# Side-chain substitutions in a minibinder against TssJ

The target is the type VI secretion system lipoprotein TssJ from Oxalobacteraceae.

Target sequence: MKRIASCALLALAAGTLSACGGAALAGAVLQMAGVQRPPEVPDAHKPPRTVSIRLHAASTLNGGAGGPPLALVARIYTLRQAEAFERVPYAGFTDPQTERALLGPDLLGVKEVLLIPGQHYEVQEKVSREAGFIGVVALFRAPDGQRWRAAFPAAAAEQGGITLGLHGCAMTAGTGAPPRQRQLARPLSEAHCI

Starting binder sequence: SEEERWVDLYAYALRMMETNPGFAASPDNRKLYERVVEKTREEMGSKFDEVERKARELAKAIGKYFAALPESFAKLVAFLLERQIS

Modelled complex:
Amino acid sequence: MKRIASCALLALAAGTLSACGGAALAGAVLQMAGVQRPPEVPDAHKPPRTVSIRLHAASTLNGGAGGPPLALVARIYTLRQAEAFERVPYAGFTDPQTERALLGPDLLGVKEVLLIPGQHYEVQEKVSREAGFIGVVALFRAPDGQRWRAAFPAAAAEQGGITLGLHGCAMTAGTGAPPRQRQLARPLSEAHCI
Amino acid sequence: SEEERWVDLYAYALRMMETNPGFAASPDNRKLYERVVEKTREEMGSKFDEVERKARELAKAIGKYFAALPESFAKLVAFLLERQIS
């Protein structure tokens, strides 16, 4: 395409556009320019990931060290990045205003799941391509110091799914994508309830 | 199923009203309970009486799991209920 050869020509047809020739301002741009790259599709406009999330509540759920089993709220997060999520103290997850402040722009979404001892929860979660990570927090009444929070790269979670066991005061990693928190892969016997 | 989901939500709201004095004492939470019932009726239509009956049975069956839970649990259940009926 030789639009420019037409450029001088084009000037003329300003009022007529027949001017022609191919000097569309926006579209014909193709030319400038050297290389014209296709527009990058924003992650928000790409099809979302579909991620299987399985939470298996033990019969001992939320009982701490040998206490009676109790209901538990878990929270599932979609996050741009994981670093702020991994720094929030436990208490910050029990107050949504504090949580929102501490997570800031990383927080794309959150939902609550109430679990009863012995319950198996499974969902196919739609996760925006803006989310680099999926977070899970189990709000145990007497949590182990480390094993109440998990973060998963969203791409790995899409491929392998997320499976977590929820016990008296600790989560354990199951089959599927490994969490960033390697302690969740250790034996449950090493958990220490507070 | 959608029916099982409404049974669960109604049961959770009932359980909190019956066993968590801090939850039940809040005027906002009492209004939330009423909205859960109203939304269940709206969504279930002619199935509402069956859903309510199942929810009351479920609330009774799970009641022991709601004892002695911290105040933060009640707040989180309120968020769960609000999110599910909006």
């Amino acid at each position: 395409m030789k639009r420019i050869a037409s450029c001088a020509l084009l000037a003329l047809a300003a009022g007529t556009l027949s001017a022609c020739g191919g000097a569309a301002l926006a579209g014909a741009v193709l030319q400038m320019a050297g290389v014209q790259r296709p527009p990058e599709v924003p992650d928000a406009h790409k099809p979302p990931r579909t991620v299987s999330i399985r939470l298996h509540a033990a019969s001992t759920l939320n009982g701490g060290a040998g206490g009676p089993p109790l209901a538990l709220v878990a929270r599932i997060y979609t996050l741009r990045q994981a670093e702020a999520f991994e720094r929030v103290p436990y208490a910050g997850f029990t107050d949504p205003q504090t949580e929102r402040a501490l997570l800031g722009p990383d927080l794309l979404g959150v939902k609550e799941v109430l679990l009863i001892p012995g319950q198996h929860y499974e969902v196919q979660e739609k996760v925006s391509r803006e989310a680099g990570f999926i977070g899970v927090v189990a709000l145990f009444r007497a949590p182990d110091g480390q094993r109440w929070r998990a973060a998963f790269p969203a791409a790995a979670a899409e491929q392998g799914g997320i499976t977590l066991g929820l016990h008296g005061c600790a989560m354990t990693a199951g089959t599927g994508a490994p969490p960033r928190q390697r302690q969740l892969a250790r034996p449950l016997s090493e958990a220490h309830c507070i | 199923s959608e029916e099982e989901r409404w049974v669960d939500l109604y049961a959770y709201a009932l359980r909190m009203m019956e066993t968590n004095p801090g939850f039940a004492a809040s005027p906002d939470n009492r209004k939330l309970y009423e909205r859960v019932v109203e939304k269940t009726r709206e969504e279930m239509g002619s199935k509402f009486d069956e859903v309510e009956r199942k929810a009351r049975e479920l609330a009774k069956a799970i009641g022991k799991y709601f004892a002695a839970l911290p105040e933060s649990f009640a707040k989180l259940v309120a968020f769960l209920l609000e999110r599910q009926i909006s």

All structures and binding outcomes described here are computational predictions, and none comes from an experiment.

## Binder helices 4 and 5

If p.Leu80Phe were made in the starting binder, binding would probably be about the same. Either side chain, projecting from helix 5, lies against the target strand at Glu112, Val113 and Leu114, and nearby contacts rearrange without evident benefit. The template, meaning the best design so far and the parent of each new variant, keeps Leu80.

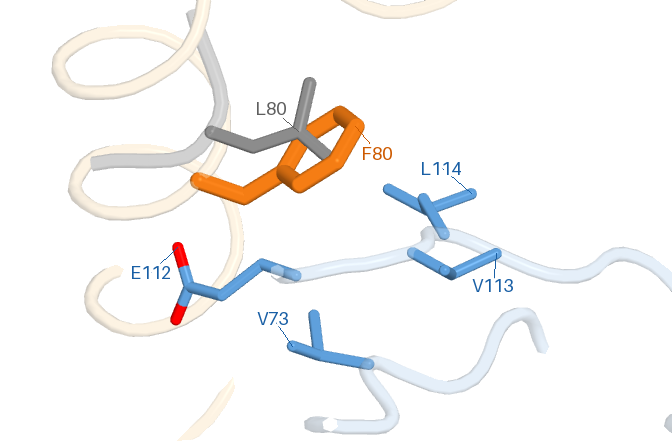
Binder mutation p.Leu80Phe beside target Val73, Glu112, Val113 and Leu114, with the old side chain in gray, the new one in orange and target residues in blue. Dashes in these pictures mark polar contacts in a single prediction; the description keeps to bonds found in a majority of the models.

The pair p.Tyr65Gln and p.Arg83Leu is predicted to be strongly unfavorable for binding. In the template, Tyr65 of helix 4 rests on target Pro69, Leu70, Ala71, Ile116 and Pro117, while Arg83 of helix 5 forms a salt bridge with target Glu112. The variant cannot be placed reliably and is set aside. Loss of the ring, the charge or both could be responsible.

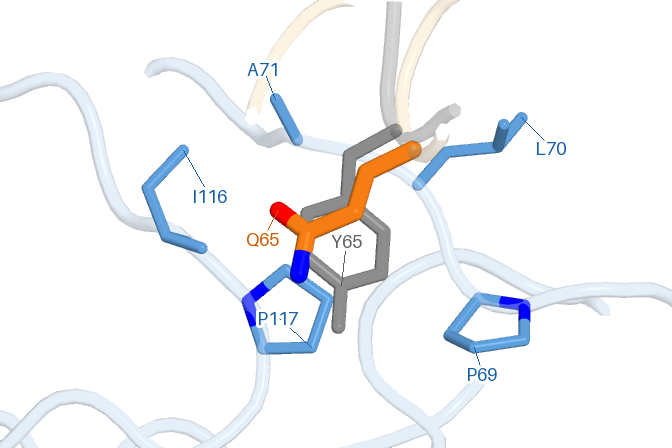
Binder mutation p.Tyr65Gln, overlaid on the template's pose, with target Pro69, Leu70, Ala71, Ile116 and Pro117.

The mutation p.Ala67Tyr yields a binder expected to grip the target far less firmly than the template. Binder Ala67, in helix 4, only grazes target Leu70, and with tyrosine no dependable complex emerges. A large ring may not fit beside this target loop, and alanine is retained.

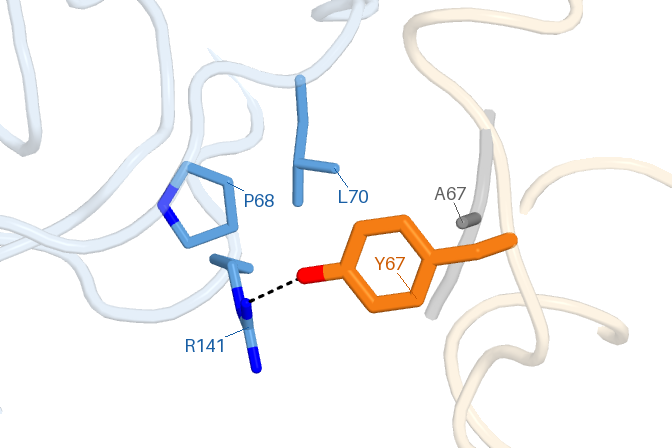
Binder mutation p.Ala67Tyr near target Pro68, Leu70 and Arg141.

If p.Phe73Gln were made, binding would probably be greatly improved. Phe73, in binder helix 5, lies against target Ala71, Leu72, Val73 and Leu114. Glutamine takes different target partners, hydrogen bonding to Asn62 and the backbone of Leu139 while resting against Arg141. Its amide plausibly satisfies polar loop groups that a phenyl ring cannot. Binder Val77 also picks up target Leu114, and this variant becomes the template.

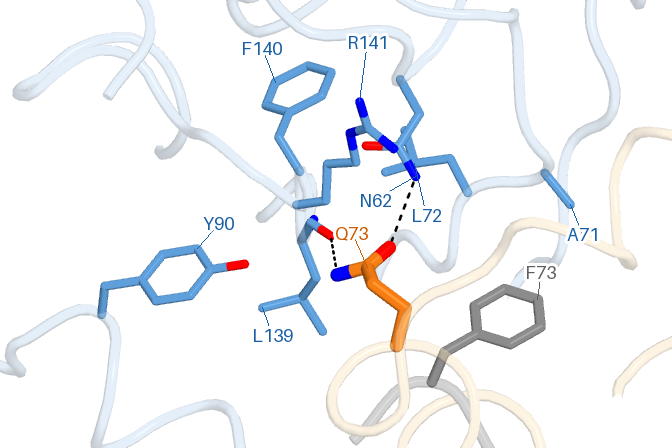
Binder mutation p.Phe73Gln among target residues including Asn62, Ala71, Leu139 and Arg141.

## The connecting loop and the face of helix 5

The mutation p.Leu69Tyr is computed to be highly unfavorable for binding and is discarded. Binder Leu69, in the loop between helices 4 and 5, sits against target Leu70. The tyrosine variant has no trustworthy docked arrangement, perhaps because its longer, more rigid side chain does not fit this leucine pairing.

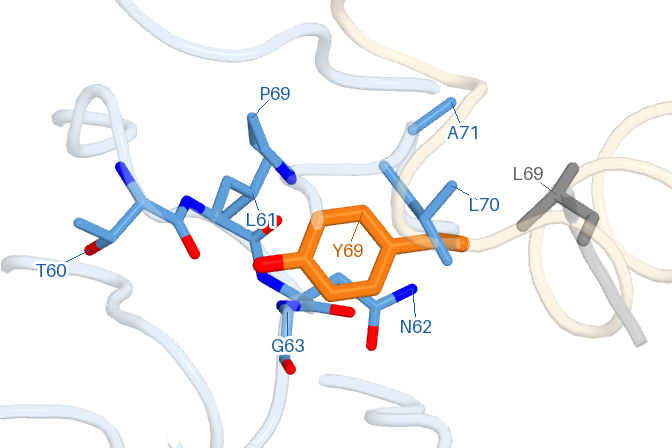
Binder mutation p.Leu69Tyr, overlaid on the template's pose, near target Asn62, Pro69, Leu70 and Ala71.

Introducing p.Leu76Ala yields a binder predicted to hold the target less firmly than the template. Leu76 of binder helix 5 spans target Val73, Thr94 and Leu139, whereas alanine reaches only Val73. The hydrogen bond from binder Gln73 to target Asn62 also disappears. Leucine, which is kept, thus appears both to fill space and to steady a nearby polar contact.

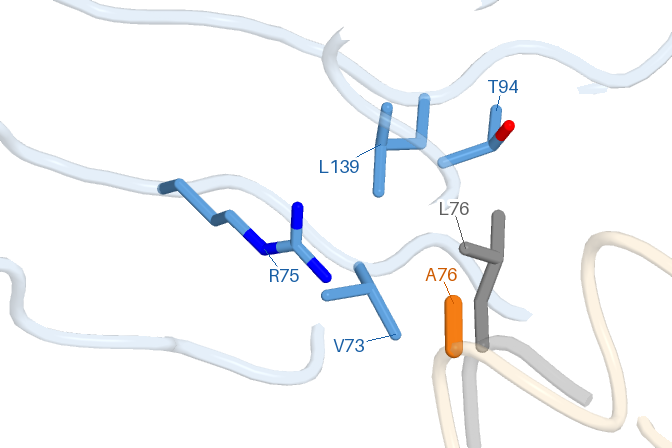
Binder mutation p.Leu76Ala with target Val73, Arg75, Thr94 and Leu139.

Were p.Leu69Ala made, binding would probably be severely compromised. Alanine removes most of the side chain that meets target Leu70, and the complex can no longer be modelled with confidence. Since a larger and a smaller residue both fare poorly, the site seems to need a close match in size and shape. The template retains Leu69.

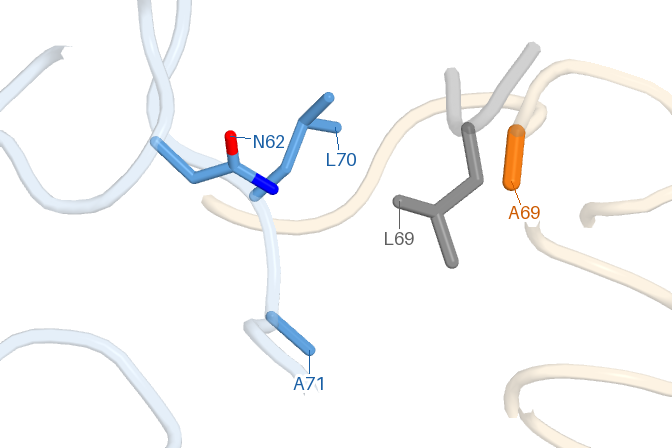
Binder mutation p.Leu69Ala beside target Asn62, Leu70 and Ala71.

## The target strand and its surroundings

On the template carrying Gln73, p.Leu80Phe is predicted to be favorable for binding. Leucine here touches target Val73, Glu112 and Leu114, while phenylalanine covers the continuous stretch from Glu112 to Leu114. The same mutation is neutral in the starting binder, which suggests that its value depends on the residue at binder position 73. Phe80 joins the template.

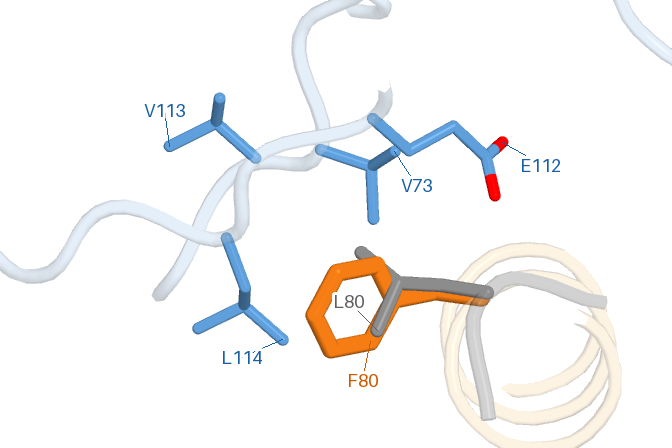
Binder mutation p.Leu80Phe with target Val73 and the stretch from Glu112 to Leu114.

The mutation p.Phe80Asp yields a binder with a far weaker predicted grip than the template, and is dropped. No reliable binding mode is found. A likely reason is that aspartate gives up the packing against target Val113 and Leu114 and would bring a negative charge near target Glu112.

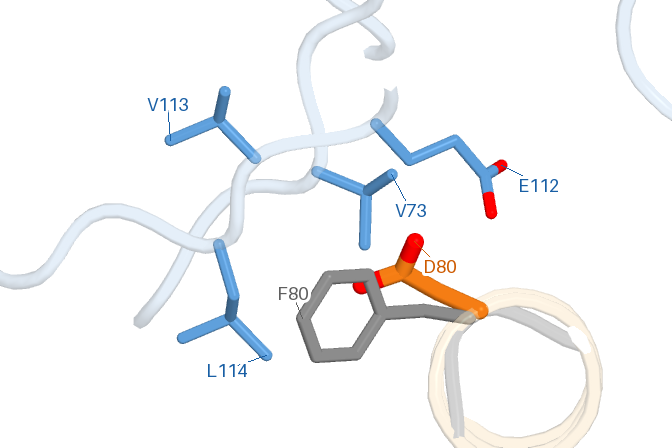
Binder mutation p.Phe80Asp, overlaid on the template's pose, with target Val73, Glu112, Val113 and Leu114.

If p.Ala68Leu and p.Phe80Val were made together, binding would probably be badly compromised. Binder loop residue 68 only brushes target Pro68 and Leu70 in either form. Valine meets target Val73 and Glu112 but misses Val113 and Leu114. In addition, binder Pro70 leaves target Arg141, and binder Arg83 loses a salt bridge to target Glu99. The short valine is a plausible cause, but its effect is not isolated, and neither mutation is kept.

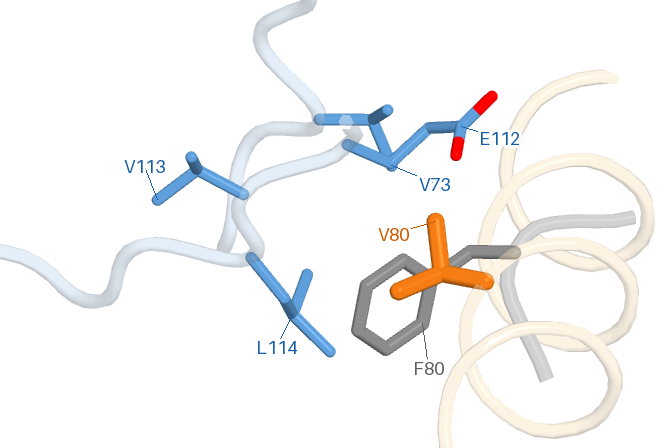
Binder mutation p.Phe80Val facing target Val73, Glu112, Val113 and Leu114.

The mutation p.Ala68Tyr is modelled as roughly neutral for binding. Like alanine, tyrosine skims target Pro68 and Leu70, adding only a glancing contact with target Arg141. The position appears peripheral enough to accept bulk without profiting from it, and the template keeps Ala68.

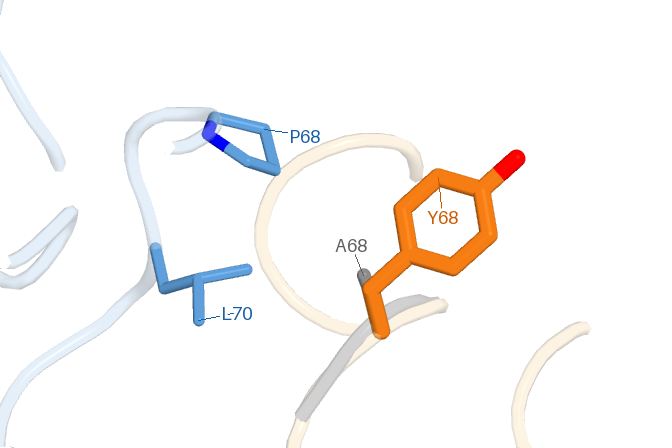
Binder mutation p.Ala68Tyr near target Pro68 and Leu70.

Combining p.Arg15Ala with p.Phe79Ile yields a binder expected to grip the target more firmly than the template. Binder residue 15, in helix 1, has no persistent target contact before or after, and residue 79, in helix 5, meets target Pro96 in both forms. Binder Leu76 regains a contact with target Val73 that is lost on adopting Phe80, but the contacts do not reveal which mutation helps. Both enter the template.

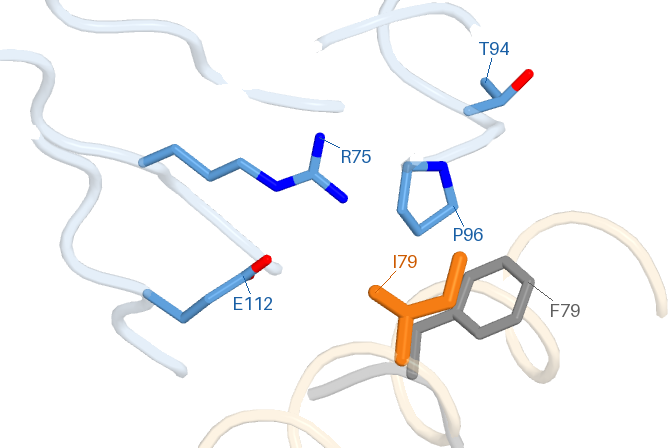
Binder mutation p.Phe79Ile with target Arg75, Thr94, Pro96 and Glu112.

If p.Phe80Tyr were made, binding would probably be essentially untouched. Both rings cover target Glu112, Val113 and Leu114, so the added hydroxyl seems to be tolerated without contributing. Phe80 stays in the template.

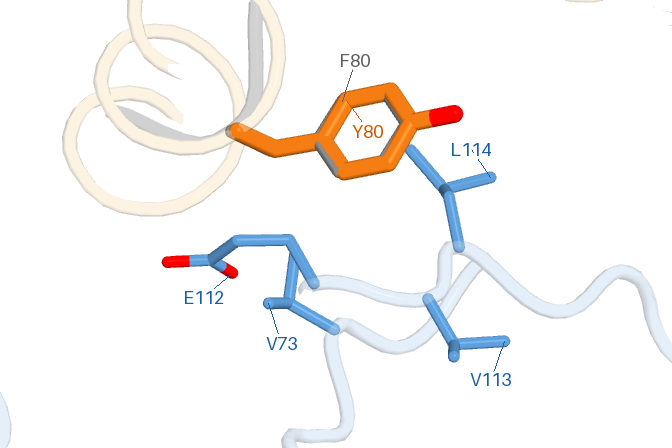
Binder mutation p.Phe80Tyr beside target Val73, Glu112, Val113 and Leu114.

The combination of p.Tyr65Ile and p.Ile79Tyr is predicted to be very unfavorable for binding, and the template is unchanged. Binder Ile65 keeps target Ile116 and Pro117 but loses Pro69, Leu70 and the backbone hydrogen bond to Ala71. Binder Tyr79 no longer holds target Pro96. The whole binder shifts, and its Phe66 leaves target Ala71 and Leu114. New hydrogen bonds from binder Tyr12 and Gln73 to the target backbone apparently fail to compensate. The loss cannot be assigned to either mutation alone.

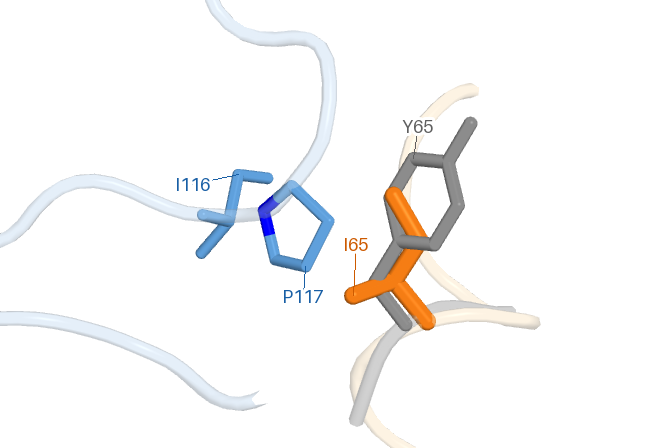
Binder mutation p.Tyr65Ile, with the template overlaid on the new pose, beside target Ile116 and Pro117.

The mutation p.Phe80Met yields a binder predicted to grip about as firmly as the template, which therefore stands. Methionine retains target Glu112 and Leu114 but not Val113. Elsewhere, binder Gln84 gains a hydrogen bond to the backbone of target Glu112, and binder Tyr12 loses target Ile116. A long, flexible, nonpolar side chain thus seems able to replace the ring.

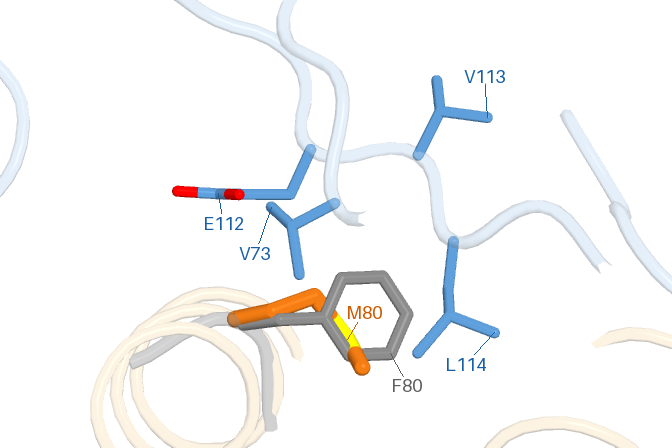
Binder mutation p.Phe80Met with target Val73, Glu112, Val113 and Leu114.

## The interface as a whole

The best design overall carries p.Arg15Ala, p.Phe73Gln, p.Phe79Ile and p.Leu80Phe. It is predicted to bind far better than the starting binder, and its interface is modelled with confidence.

Final binder sequence: SEEERWVDLYAYALAMMETNPGFAASPDNRKLYERVVEKTREEMGSKFDEVERKARELAKAIGKYFAALPESQAKLVAIFLERQIS

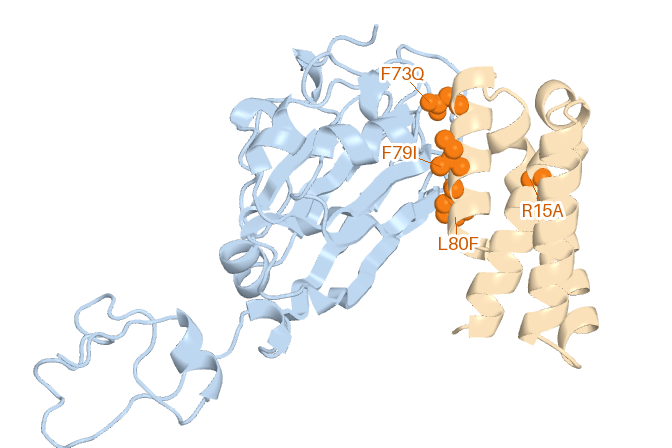
The final complex, with the target in pale blue, the binder in pale orange and side chains that differ from the start as orange spheres.

The predictions favor a largely nonpolar binding face with a polar residue, glutamine, at binder position 73 to hydrogen bond with target Asn62 and the Leu139 backbone. Along the same helix, they favor leucine at 76 and a large, uncharged side chain at 80, where phenylalanine, tyrosine and methionine serve comparably against target Glu112 and Leu114. Binder Ile79, facing target Pro96, is supported only in combination with binder Ala15.

Around target Leu70, the preferred binder residues are leucine at 69 and a small residue at 67, while 68 accepts alanine or tyrosine. Binder Tyr65 and the salt-bridging Arg83 appear worth preserving, although that evidence comes from double mutations. Binder Tyr12, Ile62, Phe66 and Val77 cover the target's Leu114 and Ile116 patch, but their alternatives are untested. The predictions argue against tyrosine at binder positions 67 or 69, truncation to alanine at 69 or 76, and aspartate or, less certainly, valine at 80.